Designing a minibinder against a Bifidobacterium DUF559 domain-containing protein

The target is a DUF559 domain-containing protein from Bifidobacterium.

Target sequence: MTTALILHEVPLPEDCDLDGSRLHTVFKTKEKRLRANSATLCPHVWKFVPQAHIVKFNARVYALDMFHVWAQMAIHVSLRSLIVLGDSIINVMSRRRQCDTRQVYCELVRFVQSVTGFAGRPSCIRALSLIMPGSSSPKESEQRIALLAHGIPRPKLNYVVRNIMFASGAAMTLDLAWPEYKVAVEYDGDQHRTDKMQWRRDREKRGKLVGRGWLIFTATASSLADDDARAEFAFHVGRALTLRGADFVFRLKALPIEALAPLPRNVDWTALESKVE

Starting binder sequence: MKIKHIEVLLKPKNPKYSTGAPEDPFIIEIREYDDGSHEVFMKAASGETLFSYPYAKGEKVTEEAVLREMQKFFTNTSAELRYIIRYIEMAVA

This is the structural model for those sequences.
């Protein structure tokens, strides 16, 4: 659960009903559960432990693999947080395995298809429709969901801009991109403002991309602060897309997350895997 | 001519437009004509036009006039309607 997320170095969800200051232990049956429930220990039952891949961190510390941890969290967090957590897990796993994030997403789809009968599986199925490989932080995931909720078309994530590089030879990437319209959104955390080397790279990137006709919107914590801030930011992005030829309906009232991630009667597992190809 | 669509949720006075939900969807359609003029339409989900308001090239949206038109059809507060009108202003600009 949250303890396993810390061990896996995955960003914790914002809205968890579990006390993050306590060690959450997991057992396959009620009879094997640690009986101590205290200020520091909170035991749980997860009958799928025998099916899980167990990760060893040292001689005394073990955790479930990230997919089983994600599935456990489904009843403890909002659907929005479950989607953000899914994006984070894909990012962490793909970096550790040095593999394509799309491959990890397809593995997550197959996991939800194959592991049945657990609480929260309907939420996991919903989440798969909005989980998208290529997000590098929770804030990028939150900004993408906010834009989609206002009717903004799906962006490409972690988009490598063609035929351009930093002076160092490194590729230039955009967090959220609509390349056919040369519109992008970048999330600017406070870290960028205090690091002179990163600040110079950001200036080089902006200068070169603007010179190539890109319109880059900078999102910050204030862009996500409340419903009005999210709507106004989405409107400015949407106006730029419309002026550059995009066709969509801007929704002034954000759609609820459940409308963006419906629970189908019949899950089309092939369609889920194909959306990232 | 470019057409822009903004979906808004509003509280209709006429039960004809209500589904029984707390609010119902309406479409603001903004037409830009070749001469740079605009026309703003308030439409029901069916496509029926409730009202429209023309603007000459460079003419600013007349907030009070649009508010009065919206108040004929919706029970929303003036603050809620002015919030929507701000987006119409931005779209016409």
């Amino acid at each position: 659960m949250t303890t396993a997320l810390i061990l896996h170095e995955v960003p914790l969800p914002e809205d968890c009903d579990l006390d993050g200051s306590r060690l959450h232990t997991v057992f396959k049956t009620k009879e094997k559960r640690l009986r101590a429930n205290s200020a520091t220990l909170c035991p749980h039952v997860w009958k799928f432990v025998p099916q899980a891949h167990i990760v060893k961190f040292n001689a005394r510390v073990y955790a479930l693999d990230m997919f089983h941890v994600w599935a456990q969290m489904a009843i403890h967090v909002s659907l929005r947080s479950l989607i953000v957590l899914g994006d984070s897990i894909i990012n962490v796993m793909s970096r550790r395995r040095q593999c394509d994030t799309r491959q990890v997403y397809c593995e997550l789809v197959r996991f939800v298809q194959s592991v049945t009968g657990f609480a929260g599986r309907p939420s996991c199925i919903r989440a798969l429709s909005l989980i998208m490989p290529g997000s590098s932080s929770p804030k990028e995931s939150e900004q993408r969901i906010a834009l989609l909720a206002h009717g903004i078309p799906r962006p490409k994530l972690n988009y490598v801009v063609r035929n351009i590089m930093f002076a160092s030879g490194a590729a230039m990437t955009l967090d959220l991109a609509w390349p056919e319209y040369k519109v992008a959104v970048e999330y600017d955390g406070d870290q960028h403002r205090t690091d002179k080397m990163q600040w110079r790279r950001d200036r080089e990137k902006r200068g070169k991309l603007v010179g190539r006709g890109w319109l880059i919107f900078t999102a910050t914590a204030s862009s996500l602060a409340d419903d009005d801030a999210r709507a106004e930011f989405a409107f400015h992005v949407g106006r730029a897309l419309t002026l550059r030829g995009a066709d969509f309906v801007f929704r002034l009232k954000a759609l609820p997350i459940e409308a963006l991630a419906p629970l189908p009667r019949n899950v089309d597992w092939t369609a889920l895997e194909s959306k990232v190809e | 001519m470019k057409i822009k669509h903004i979906e808004v949720l509003l509280k209709p006075k006429n039960p004809k437009y209500s589904t029984g939900a707390p609010e119902d969807p309406f479409i603001i359609e903004i037409r830009e004509y070749d001469d740079g003029s605009h026309e703003v339409f308030m439409k029901a989900a069916s496509g029926e036009t409730l009202f429209s308001y023309p603007y000459a090239k460079g003419e600013k949206v007349t907030e009070e006039a649009v508010l009065r038109e919206m108040q004929k059809f919706f029970t929303n507060t003036s603050a809620e309607l002015r919030y929507i009108i701000r987006y119409i202003e931005m779209a016409v600009a």

All structures here are computed, so every effect on binding is a prediction rather than a measurement.

What happens when the binder changes from H to Y at position 5, where the histidine, on the first strand, rests against target V249 and shares a backbone hydrogen bond with target F250? Predicted affinity falls sharply, and the starting design remains the incumbent, the best design so far and the basis for the next candidate. The tyrosine version cannot be placed reliably on the target. Its larger ring may fit poorly where the two backbones pair.

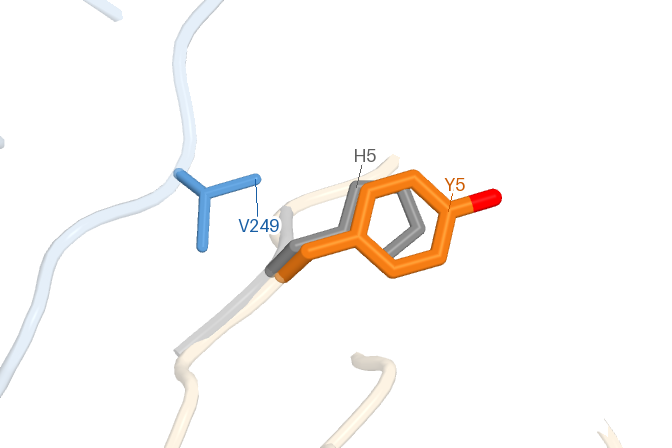
H to Y at position 5 is overlaid on the incumbent's pose near target V249, with the old side chain gray, the new one orange and the target residue blue. Throughout, dashed lines are the polar contacts of just the one model drawn; only those that persist from model to model count as bonds in the text.

How does M to N at position 90 fare, given that this methionine on the binder's second helix lies against target F235? It is computed to be unfavorable, and methionine stays. The asparagine still touches F235 and adds a backbone hydrogen bond to target R239, while binder Y87 loses contact with target F250. A short, polar side chain is probably a poorer partner for an aromatic ring.

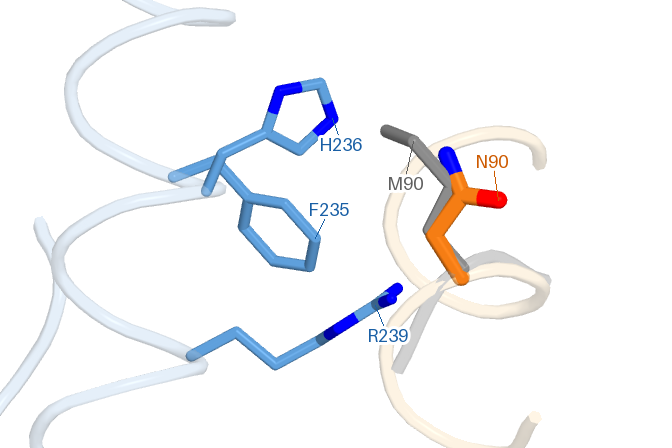
M to N at position 90 is shown with target F235, H236 and R239.

Binder L9, on the first strand, leans on target K253, so what follows from L to Q at position 9? Predicted affinity is essentially unchanged, and the incumbent stands. Glutamine keeps the contact, and binder I3 now meets target F235, G238 and R239 without a net benefit. Lysine has both a hydrocarbon stem and a charged tip, which may let it accept either neighbor.

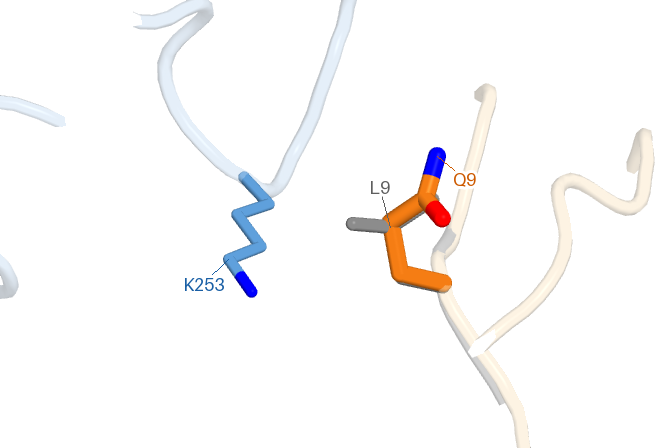
L to Q at position 9 is shown beside target K253.

What about Y to E at position 87, where the binder's second helix sets a tyrosine among target E232, F235, F250 and L252, with a hydrogen bond to the E232 backbone? The result is a large predicted loss, so tyrosine is retained. No dependable bound arrangement emerges. The substitution likely strips a broad ring from a mostly hydrophobic patch while bringing negative charge close to E232.

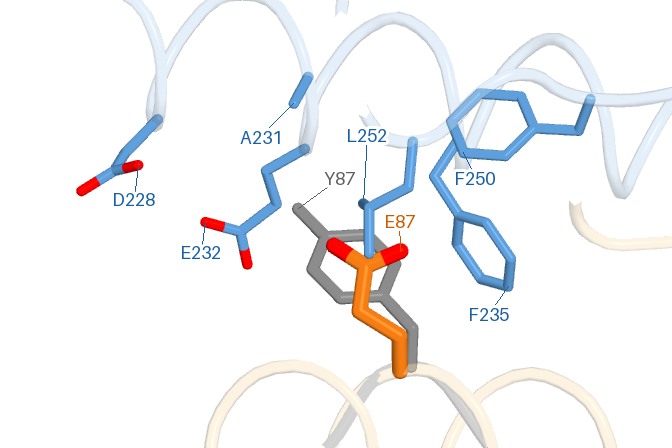
Y to E at position 87 is overlaid on the incumbent's pose among target D228, A231, E232, F235, F250 and L252.

On the first strand, binder E7 makes backbone hydrogen bonds with target F250 and L252, and its side chain lies along target R251 in a salt bridge. What does E to R at position 7 do? It is predicted to be very harmful and is set aside. The binder's placement becomes uncertain, plausibly because an attraction to R251 turns into repulsion between two positive charges.

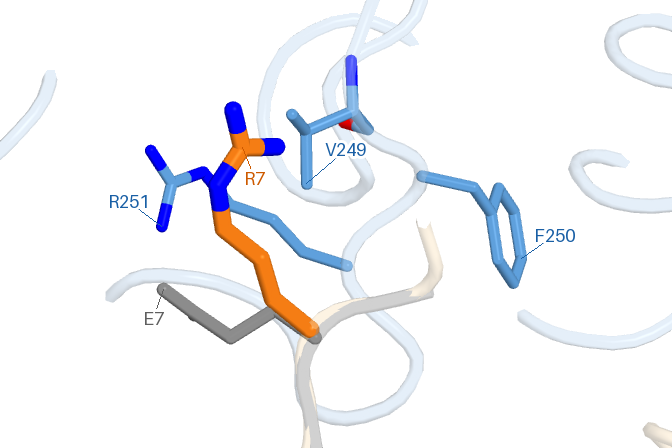
E to R at position 7 is overlaid on the incumbent's pose beside target V249, F250 and R251.

Does H to N at position 38 matter, at a site on the binder's third strand with no lasting target contact? It is predicted to be harmless, but offers no advantage and is not kept. The asparagine also makes no stable contact, which probably explains the indifference, although binder K4 stops touching target T242.

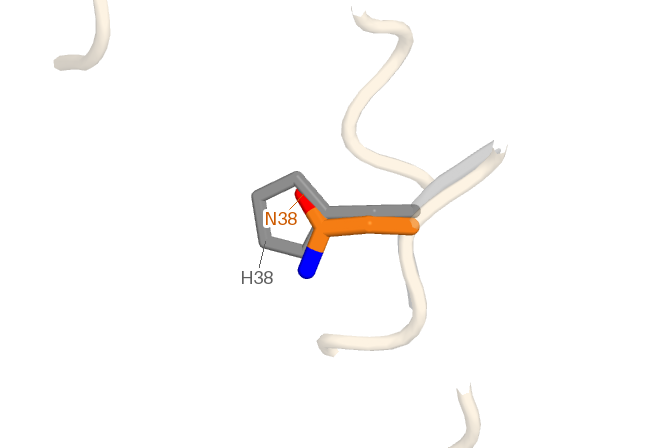
H to N at position 38 is shown with no target residue near enough to draw.

How does E to F at position 7 turn out, with an aromatic ring replacing the binder glutamate that pairs with target R251? Predicted affinity falls steeply, leaving the incumbent in place. This candidate has no trustworthy modeled position on the target. Rings can stack against arginine, but that possibility apparently cannot make up for the salt bridge here.

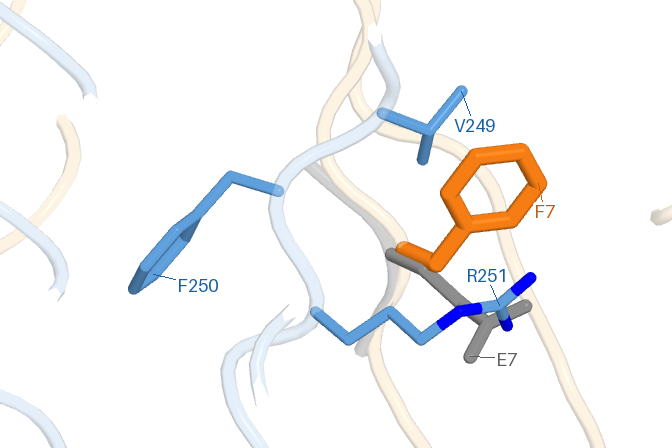
E to F at position 7 is overlaid on the incumbent's pose near target V249, F250 and R251.

What comes of M to Q at position 90, which swaps the binder methionine touching target F235 for an amide of similar length? This is computed to be strongly unfavorable and is dropped. The binder docks differently, with its Q90 against target R251 and L252 and hydrogen bonded to the backbone of target F250 and L252. Since both amides fare worse than methionine, the position seems to need nonpolar character, which length alone does not supply.

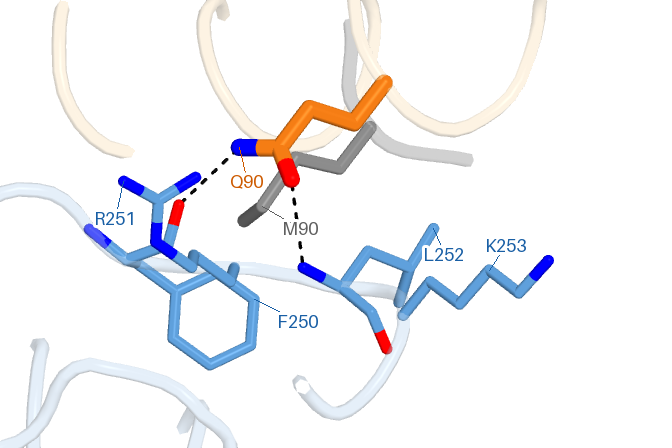
M to Q at position 90 is shown near target F250, R251, L252 and K253, with the earlier binder overlaid on the new pose.

What is the effect of E to W at position 32, where the glutamate on the binder's second strand has no consistent contact with the target? Predicted affinity rises, and this candidate becomes the incumbent. The tryptophan has no consistent contact either. Elsewhere, binder M90 and A91 gain backbone hydrogen bonds to target R239, and binder K4 no longer sits near that like charge, while binder I84 and Y87 lose touch with target L252 and F250, respectively. A small shift in seating may be responsible, but no direct contact explains the gain.

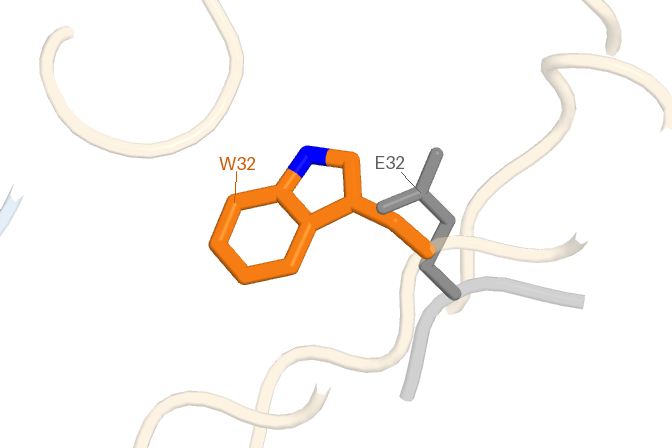
E to W at position 32 is shown with no target residue close enough to include.

In the new incumbent, R86 on the binder's second helix forms a salt bridge with target E232. Where does R to L at position 86 lead? It brings a large predicted loss, and arginine stays. The complex can no longer be modeled with confidence. Leucine suits a helix but cannot pair with a carboxylate, so the missing charge is the likely cause.

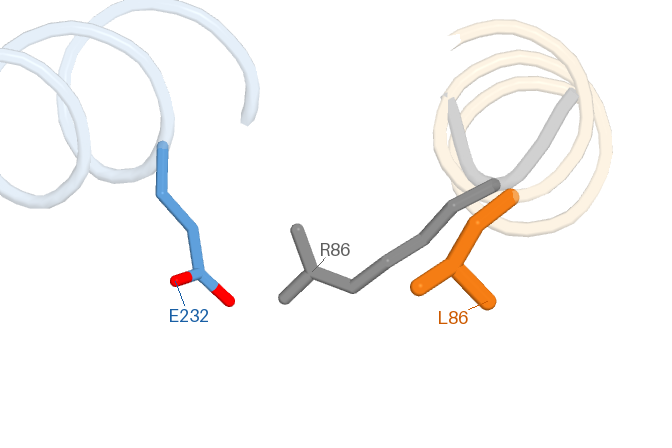
R to L at position 86 is overlaid on the incumbent's pose beside target E232.

What if the substitution is E to A at position 7, trimming the side chain that reaches target R251 to a methyl group? Predicted affinity falls far below the incumbent's, so glutamate is kept. No reliable binding geometry is found. Alanine adds neither bulk nor positive charge, which suggests that removing the glutamate is damaging in itself.

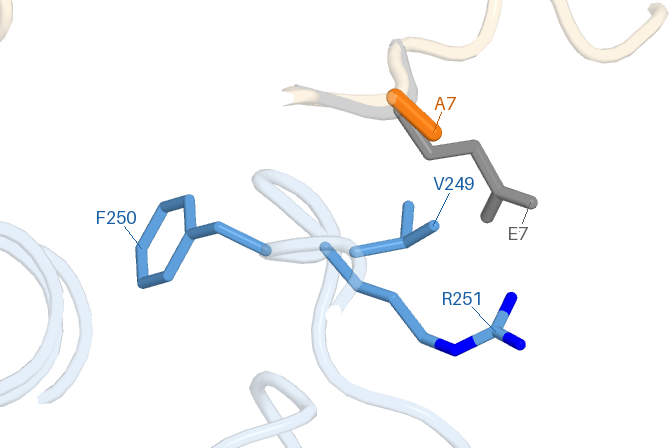
E to A at position 7 is overlaid on the incumbent's pose with target V249, F250 and R251.

And E to D at position 7, which keeps the negative charge facing target R251 on a side chain one carbon shorter? This too is computed to be strongly unfavorable, and the incumbent holds. Yet aspartate preserves the salt bridge and packing with R251, along with the backbone hydrogen bonds to target F250 and L252. Elsewhere, binder K2 loses a hydrogen bond to the backbone of target L243. These contacts hardly account for so large an effect. Perhaps glutamate's extra reach lets the charges pair without straining the strand.

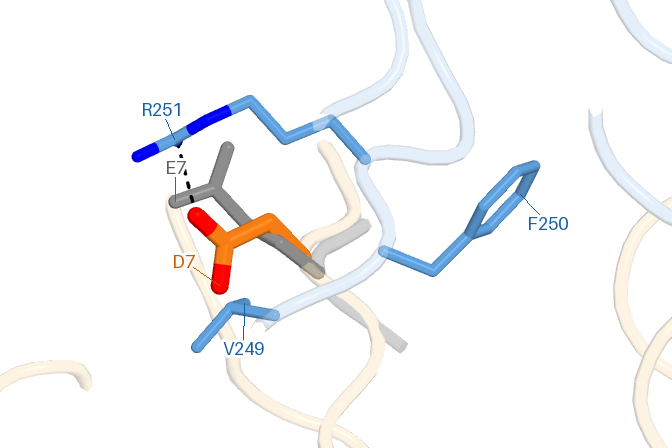
E to D at position 7 is shown with target V249, F250 and R251.

In the incumbent, K4 on the binder's first strand touches target F235 and T242. How does K to M at position 4 compare? It yields a predicted gain, and the candidate carrying both M4 and W32 takes over as incumbent. Methionine keeps both contacts and also reaches target R239 and F250. Binder I6 now meets target F235, binder W32 meets target L243, and binder Y87 meets target A231, though hydrogen bonds from binder K2 and M90 are lost. An uncharged, flexible chain probably settles among the phenylalanines and beside R239 more easily than a positive lysine does.

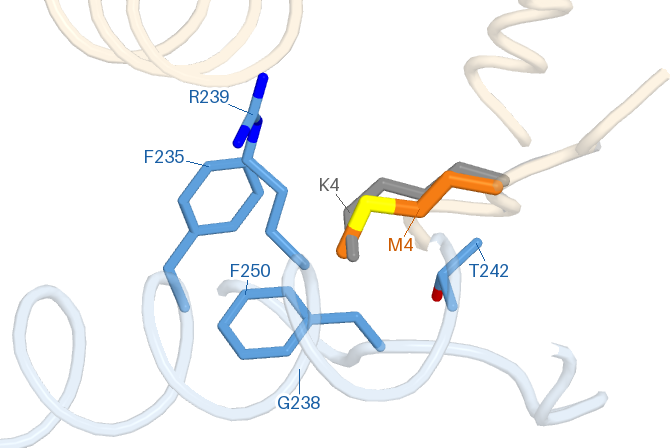
K to M at position 4 is shown among target F235, G238, R239, T242 and F250.

With binder W32 now resting on target L243, what does W to F at position 32 change? Predicted affinity stays about level, so the incumbent keeps its tryptophan. Phenylalanine also touches L243, and binder K2 picks up a contact with target G245. Either ring appears sufficient to cover the leucine.

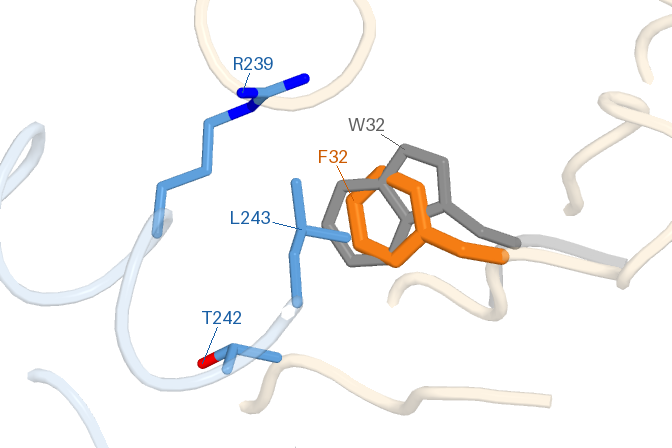
W to F at position 32 is shown with target R239, T242 and L243.

The best design overall combines E to W at position 32 with K to M at position 4. Its interface is modeled with confidence, and its predicted gain over the starting design is large.

Final binder sequence: MKIMHIEVLLKPKNPKYSTGAPEDPFIIEIRWYDDGSHEVFMKAASGETLFSYPYAKGEKVTEEAVLREMQKFFTNTSAELRYIIRYIEMAVA

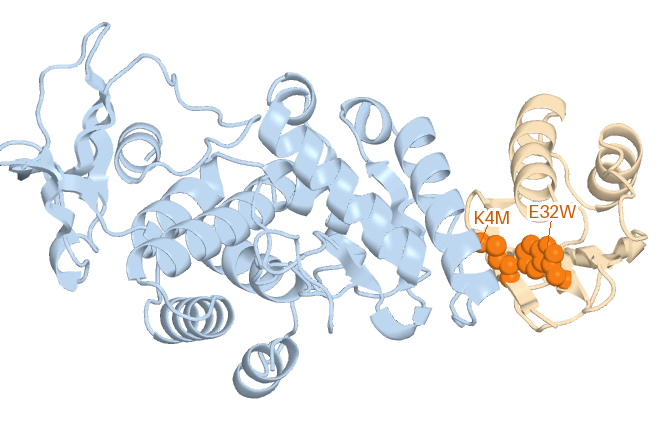
The whole final complex is shown with the target pale blue, the binder pale orange and the side chains that differ from the start as orange spheres.

Against this target, the predictions favor a binder whose first strand pairs with the backbone of target F250 and L252 through binder positions 5 and 7. Histidine is much preferred to tyrosine at position 5. Position 7 calls for glutamate opposite target R251, with arginine, phenylalanine, alanine and even aspartate all predicted to be very harmful. A second charge pair, binder R86 with target E232, is also worth preserving.

Around target F235, the predictions favor nonpolar and aromatic side chains: methionine at binder positions 4 and 90, and tyrosine at 87. They argue against lysine at 4, glutamate at 87 and either amide at 90. Binder position 32 does well with tryptophan or phenylalanine beside target L243, while positions 9 and 38 tolerate the amides tried there without a predicted benefit.